Nanobody substitutions against a DUF6894 domain-containing protein

The nanobody covered a surface of the DUF6894 domain-containing protein where a helical face meets several strands and their adjoining loops. Acidic and polar side chains ran across this surface, interspersed with leucine, isoleucine and phenylalanine. All structures here were computed, so every effect on binding is a prediction rather than a measurement.

Target sequence: MSRYFFDLRDESGSLQEDPEGQEFPDLASAEENAMASAKEILAEELLHGKPLRTGLAFEIFDENRNLVLRFPFALAAEKAGAPP

Starting binder: QVQLVESGGGSAQPGGSLRLSCAVSGSSLIILTVGWFRQAPGKQRELVARIWPTDGSTNYADSVKGRFTISRDNGWNTVYLQSNSLKPEDSAVYYCNVDAYDRRSFRSYDYWGQGTQVTVSS

Numbering runs sequentially along each chain, without an antibody scheme. Every substitution was made in the binder and compared with the reference, the best design up to that point.

In the first trial, the S27Y+R103H variant was predicted to engage the target far less strongly than the starting design. Binder S27 in CDR1 had only grazed target E20, whereas R103 in CDR3 had touched target F6, formed a salt bridge with D18 and hydrogen-bonded to Q22 and N33. The variant could not be placed reliably on the target, so its contacts were uncertain and neither substitution could be singled out.

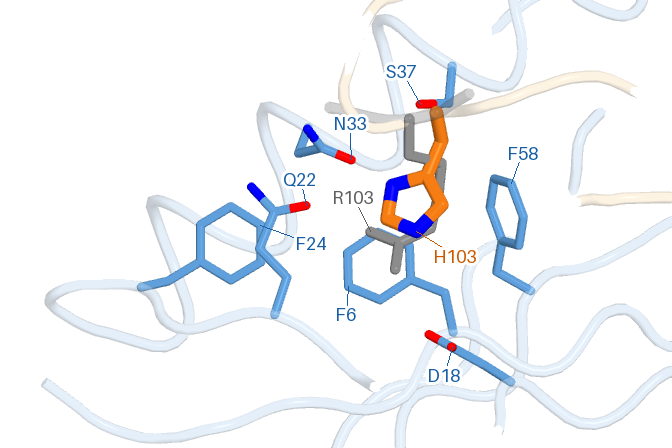
R103H is shown with the old side chain in gray, the new one in orange, and target residues including F6, D18, Q22 and N33 in blue. The close-ups each come from a single predicted structure, whose polar contacts are dashed; a bond that most other predictions lack is treated as absent in the text.

Against the reference, T33Q won on predicted binding. This CDR1 threonine had lacked a consistent partner, and the longer glutamine just reached target H48. Binder I30 also met target L8, and R103 rearranged its hydrogen bonds. So light a touch hardly explained the gain alone, but T33Q was carried forward.

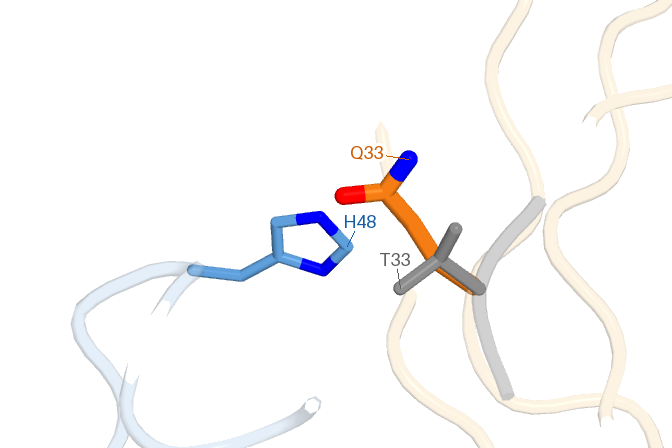
T33Q is shown beside target H48.

In this binder, R103L sharply reduced predicted binding. Arginine had paired with target D18 and hydrogen-bonded to the backbone of F6 and Q16. Leucine lay against target F6, D18 and F58 but could supply neither charge nor side-chain hydrogen bonds, which probably mattered beside an aspartate.

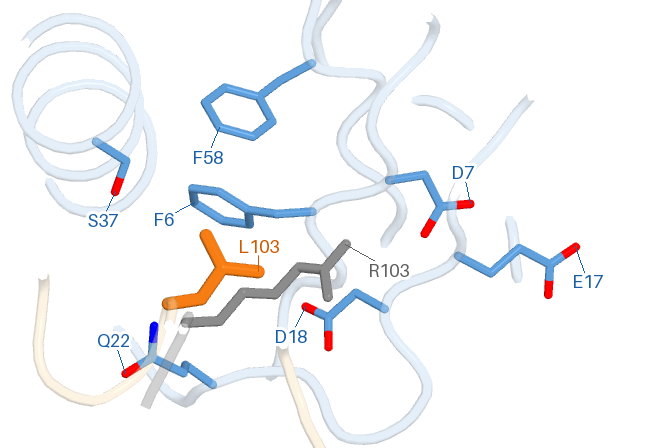
R103L is shown with target F6, D18 and F58.

When T54S+R104S was introduced, modelled binding weakened. At CDR2 position 54, serine kept the contact with target L56 and replaced close packing against E45 with a hydrogen bond. At CDR3 position 104, it gave up arginine's salt bridge to target E20 and found no lasting partner. Either change could have been responsible.

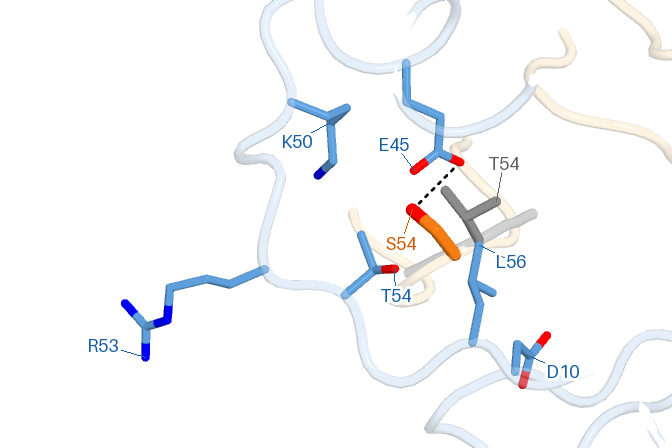
T54S is shown with target residues including E45 and L56.

The R104Y variant was a weaker predicted binder than the reference. Tyrosine settled among target F6, D18, G21, Q22 and F24, hydrogen-bonding to D18 and the F6 backbone. However, the salt bridge to E20 disappeared, as did the one between binder R103 and target D18. The broader contact apparently failed to repay those charge pairs.

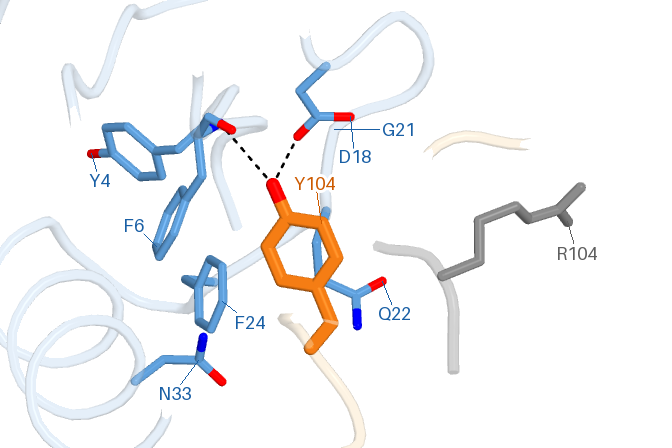
R104Y is shown with target F6, D18, Q22 and F24, with the old binder laid onto the new pose.

For P53I, the predicted effect was favorable. The CDR2 proline had brushed target D10 and Q16, while isoleucine nestled against L8 and L56, plausibly a better match for a nonpolar side chain. Binder S28 also gained a hydrogen bond to target E20, and framework R72 a salt bridge to target D10. The reference now carried T33Q+P53I.

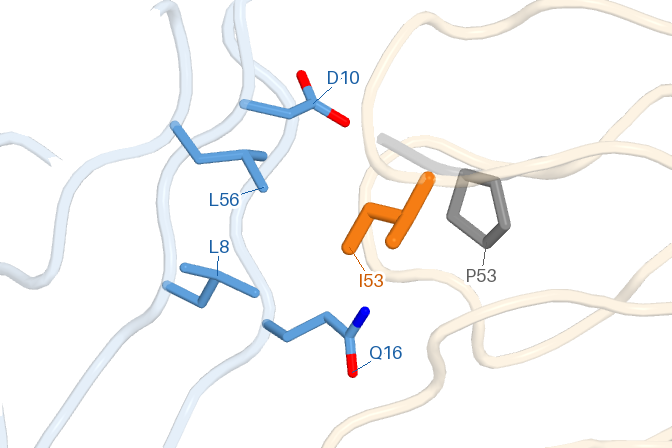
P53I is shown with target L8, D10, Q16 and L56.

Tried on this reference, the R103L variant was predicted to engage the target less strongly. Leucine preserved arginine's contacts with target F6 and F58 but lost the D18 salt bridge and the hydrogen bonds to Q22 and N33. Covering the aromatic rings seemed to be only part of this position's job.

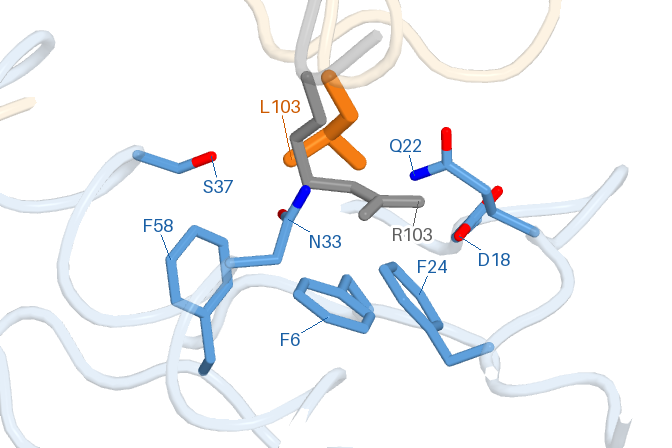
R103L is shown with target F6, D18, Q22, N33 and F58.

Against the reference, T54W lost on modelled binding. Binder T54 had hydrogen-bonded to target E45 and rested against both E45 and L56. Tryptophan kept L56 and spread across L8, D10 and Q16, but left E45. Binder I53 lost target L8 and R72 lost its salt bridge, suggesting that the large ring displaced useful neighbors.

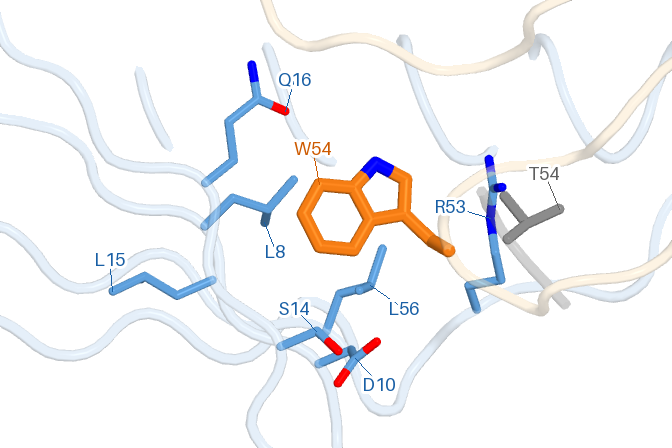
T54W is shown with target L8, D10, Q16 and L56, with the old binder laid onto the new pose.

In this binder, T54R greatly reduced predicted binding. Although arginine might have paired with target E45, it touched only P51, abandoning both E45 and L56. Binder W52 also lost target E45, and S57 its hydrogen bond to target K50. The site probably suited a short side chain that could stay between E45 and L56.

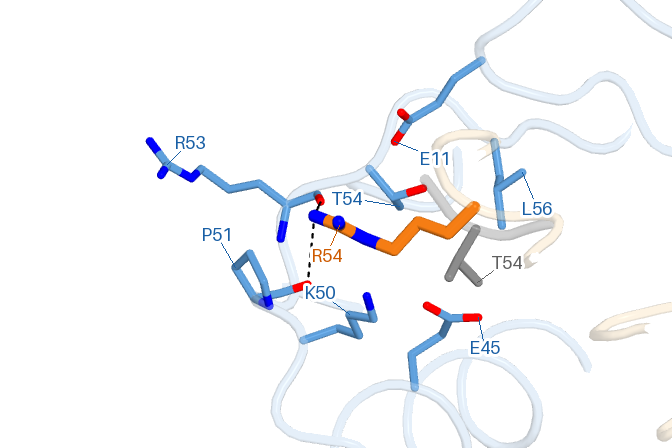
T54R is shown with target E45, K50, P51 and L56.

When Y101I was introduced, predicted binding weakened. This CDR3 tyrosine had lain along target S37, E40 and I41 on the helix, hydrogen-bonding to S37. Isoleucine kept I41 and reached E44, but lost S37 and E40, presumably for want of the ring and its hydroxyl.

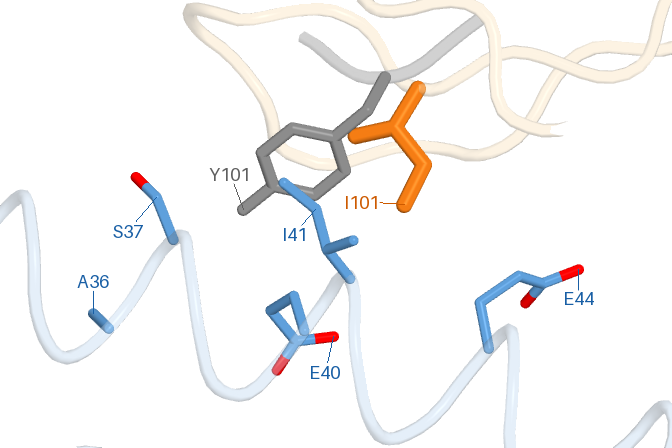
Y101I is shown with target S37, E40, I41 and E44.

The S57Y variant was about level with the reference in predicted binding. In CDR2, a hydrogen bond to target K50 gave way to ring contacts with K50 and P51. Gains and losses elsewhere may also have balanced, and serine stayed.

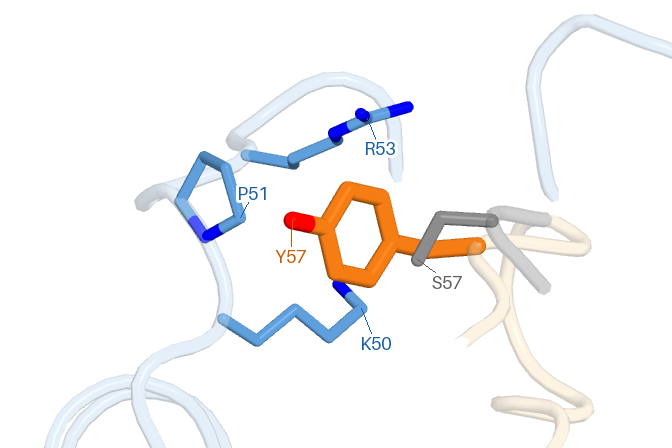
S57Y is shown with target K50, P51 and R53.

For R103N, the predicted effect was unfavorable. Asparagine retained hydrogen bonds to target N33 but lost arginine's contacts with F6, F58, D18 and Q22. Polarity without length or charge appeared insufficient.

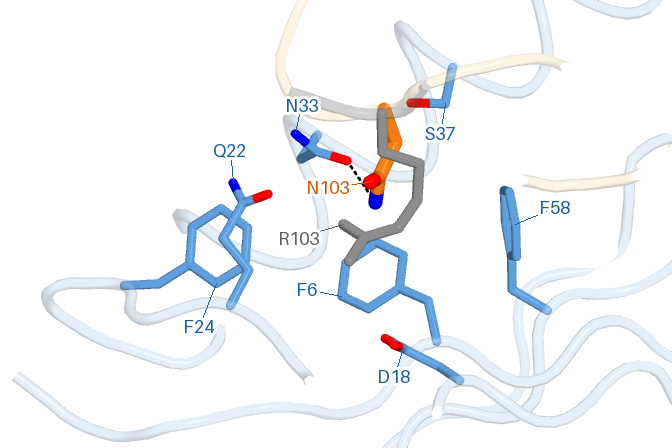
R103N is shown with target F6, D18, Q22, N33 and F58.

The Y101V variant was predicted to engage the target much less strongly than the reference. Valine only skimmed target I41, losing tyrosine's hydrogen bond to S37 and its coverage of S37 and E40. That it fared worse than isoleucine suggested that side-chain size mattered along this helix.

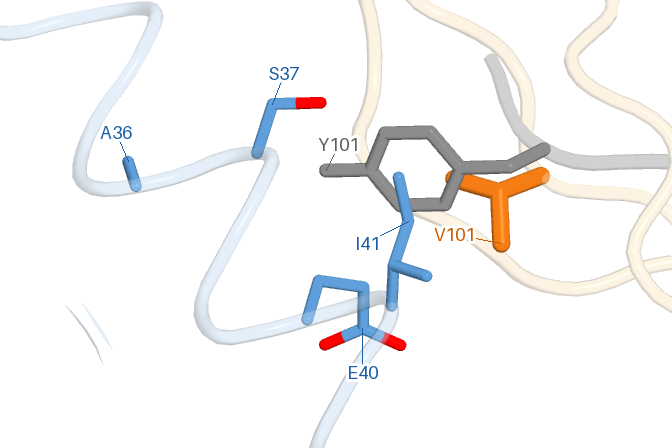
Y101V is shown with target S37, E40 and I41.

Against the reference, R103W lost on predicted binding. Tryptophan spread over target F6, D18, G21, Q22, F24 and N33, but gave up arginine's salt bridge and its hydrogen bonds to Q22 and N33. Binder R104 took over the pairing with target D18, while Y101 lost its hydrogen bond to target S37. Bulk seemed a poor replacement for arginine's polar network.

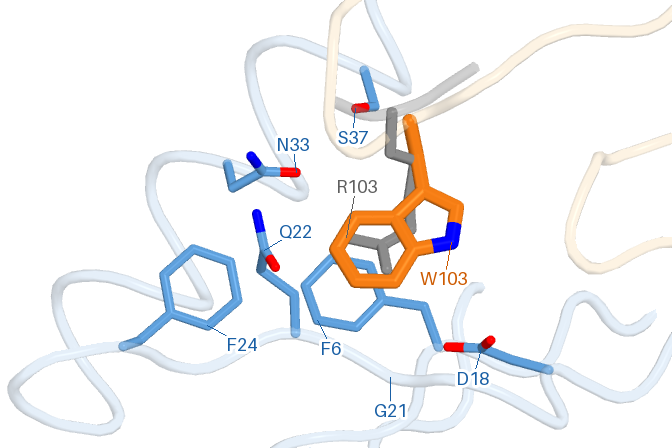
R103W is shown with target F6, D18, Q22, F24 and N33.

In this binder, L32F markedly reduced modelled binding. Both side chains at this CDR1 position touched target I41, so the direct contact did not explain the drop. Binder I53, T54 and R72 lost interactions with target L8, E45 and D10, respectively, perhaps because the ring shifted the fit.

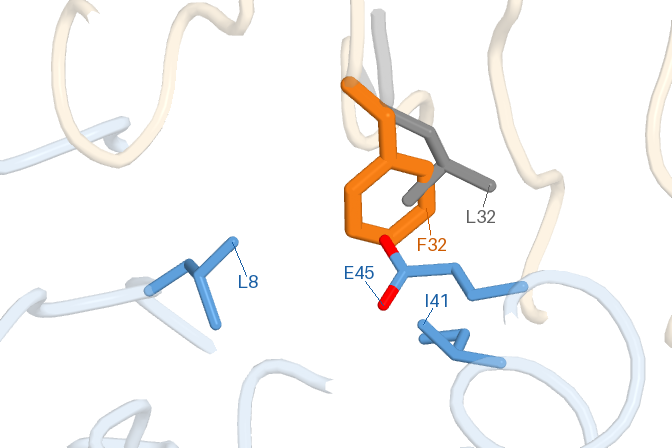
L32F is shown with target L8, I41 and E45.

When S28F was introduced, predicted binding weakened. The CDR1 serine had hydrogen-bonded to target E20, whereas phenylalanine merely leaned against E20 and Q22. Binder W52 and I53 also lost target E45 and L8, respectively. A nonpolar ring was probably ill suited to these polar neighbors.

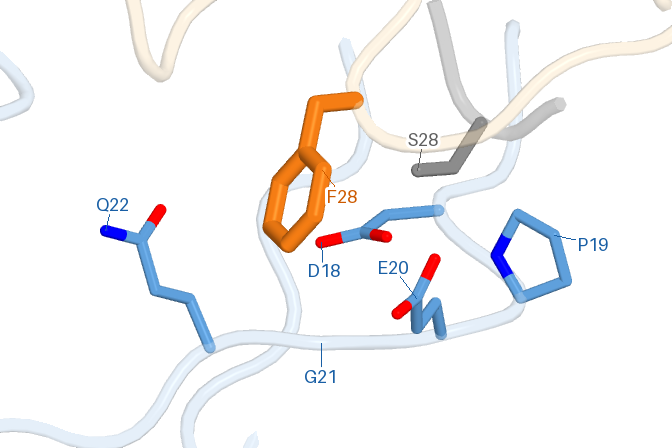
S28F is shown with target residues including E20 and Q22.

The L29S variant was essentially no different from the reference in predicted binding. Both side chains barely reached target Q16, suggesting that this CDR1 position contributed little. Binder R104 lost its salt bridge to target E20 while S28 gained a hydrogen bond to D18, so that bridge was apparently not indispensable. Leucine stayed.

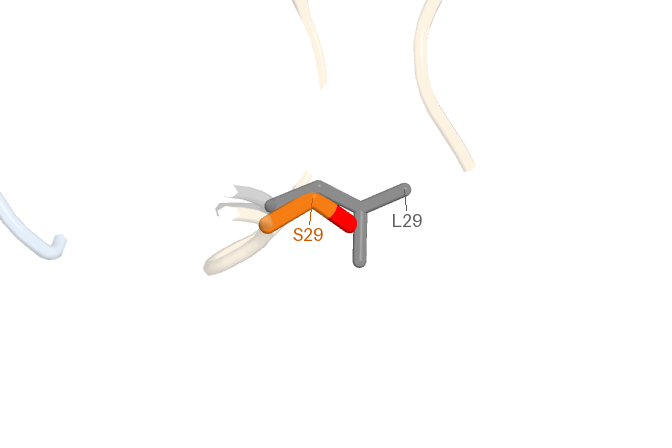
L29S is shown with no target residue close enough to be drawn.

For R103H alone, the predicted effect was strongly unfavorable. Histidine touched target F6 and Q22 and kept hydrogen bonds to N33, but lost F58, the Q22 hydrogen bond and the D18 salt bridge. Shorter and usually uncharged, it probably could not span the site as arginine did.

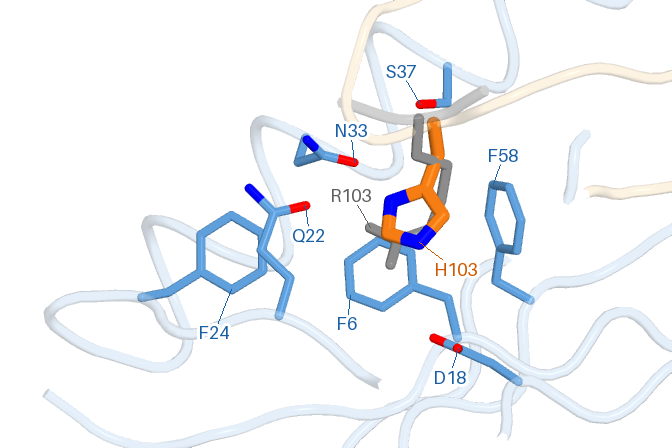
R103H is shown with target F6, D18, Q22, N33 and F58.

The I31R+W52F variant was predicted to engage the target far more strongly than the reference. In CDR1, arginine kept isoleucine's packing and backbone hydrogen bond with target Q16 and added another hydrogen bond to it. In CDR2, phenylalanine preserved tryptophan's contacts with target E45, H48 and K50. Binder Q33 now hydrogen-bonded to target E45 and H48, and I53 reached E45, although S28 lost its hydrogen bond to target E20. The smaller ring may have let its neighbors settle closer, but neither substitution was tried alone. Both were kept.

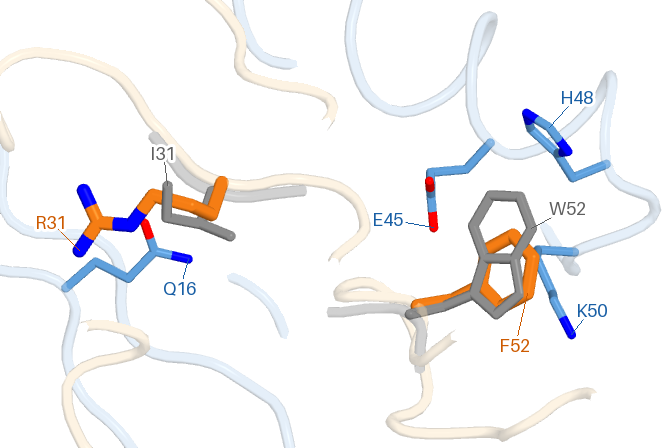
I31R+W52F is shown with target Q16, E45, H48 and K50.

The best design overall was therefore I31R+T33Q+W52F+P53I. It had a confidently modelled interface and was predicted to bind far better than the start.

Final binder: QVQLVESGGGSAQPGGSLRLSCAVSGSSLIRLQVGWFRQAPGKQRELVARIFITDGSTNYADSVKGRFTISRDNGWNTVYLQSNSLKPEDSAVYYCNVDAYDRRSFRSYDYWGQGTQVTVSS

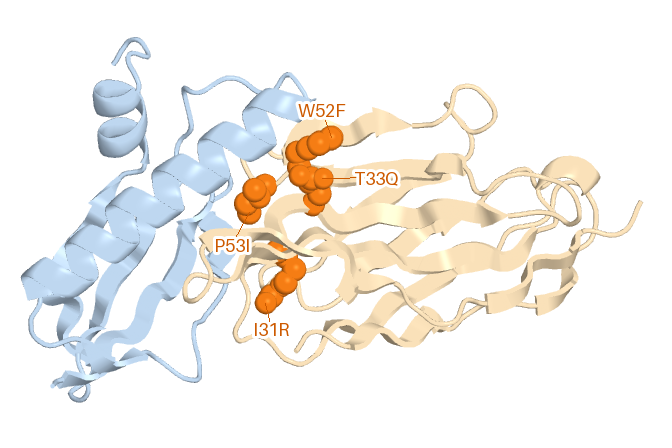
The whole final complex is shown with the target in pale blue, the binder in pale orange and the side chains that differ from the start as orange spheres.

For this target, the predictions favor a long, positively charged side chain at binder position 103, pairing with target D18 while reaching F6, F58, Q22 and N33. Leucine, asparagine, histidine and tryptophan all fell short of arginine there. They also favor arginine at binder 104 near target E20, tyrosine at 101 along the target helix, and leucine at 32 against target I41. Around target L8, E45 and L56, they favor nonpolar isoleucine at binder 53 and small, polar threonine at 54, with glutamine at 33 reaching toward target H48. Arginine at binder 31 and phenylalanine at 52 are supported only as a pair.

Binder positions 29 and 57 tolerated the substitutions tried. The predictions argue against bulky replacements at binder 28, 32 and 54, smaller aliphatic ones at 101, and trading the polar interactions of CDR3 for a wider area of contact.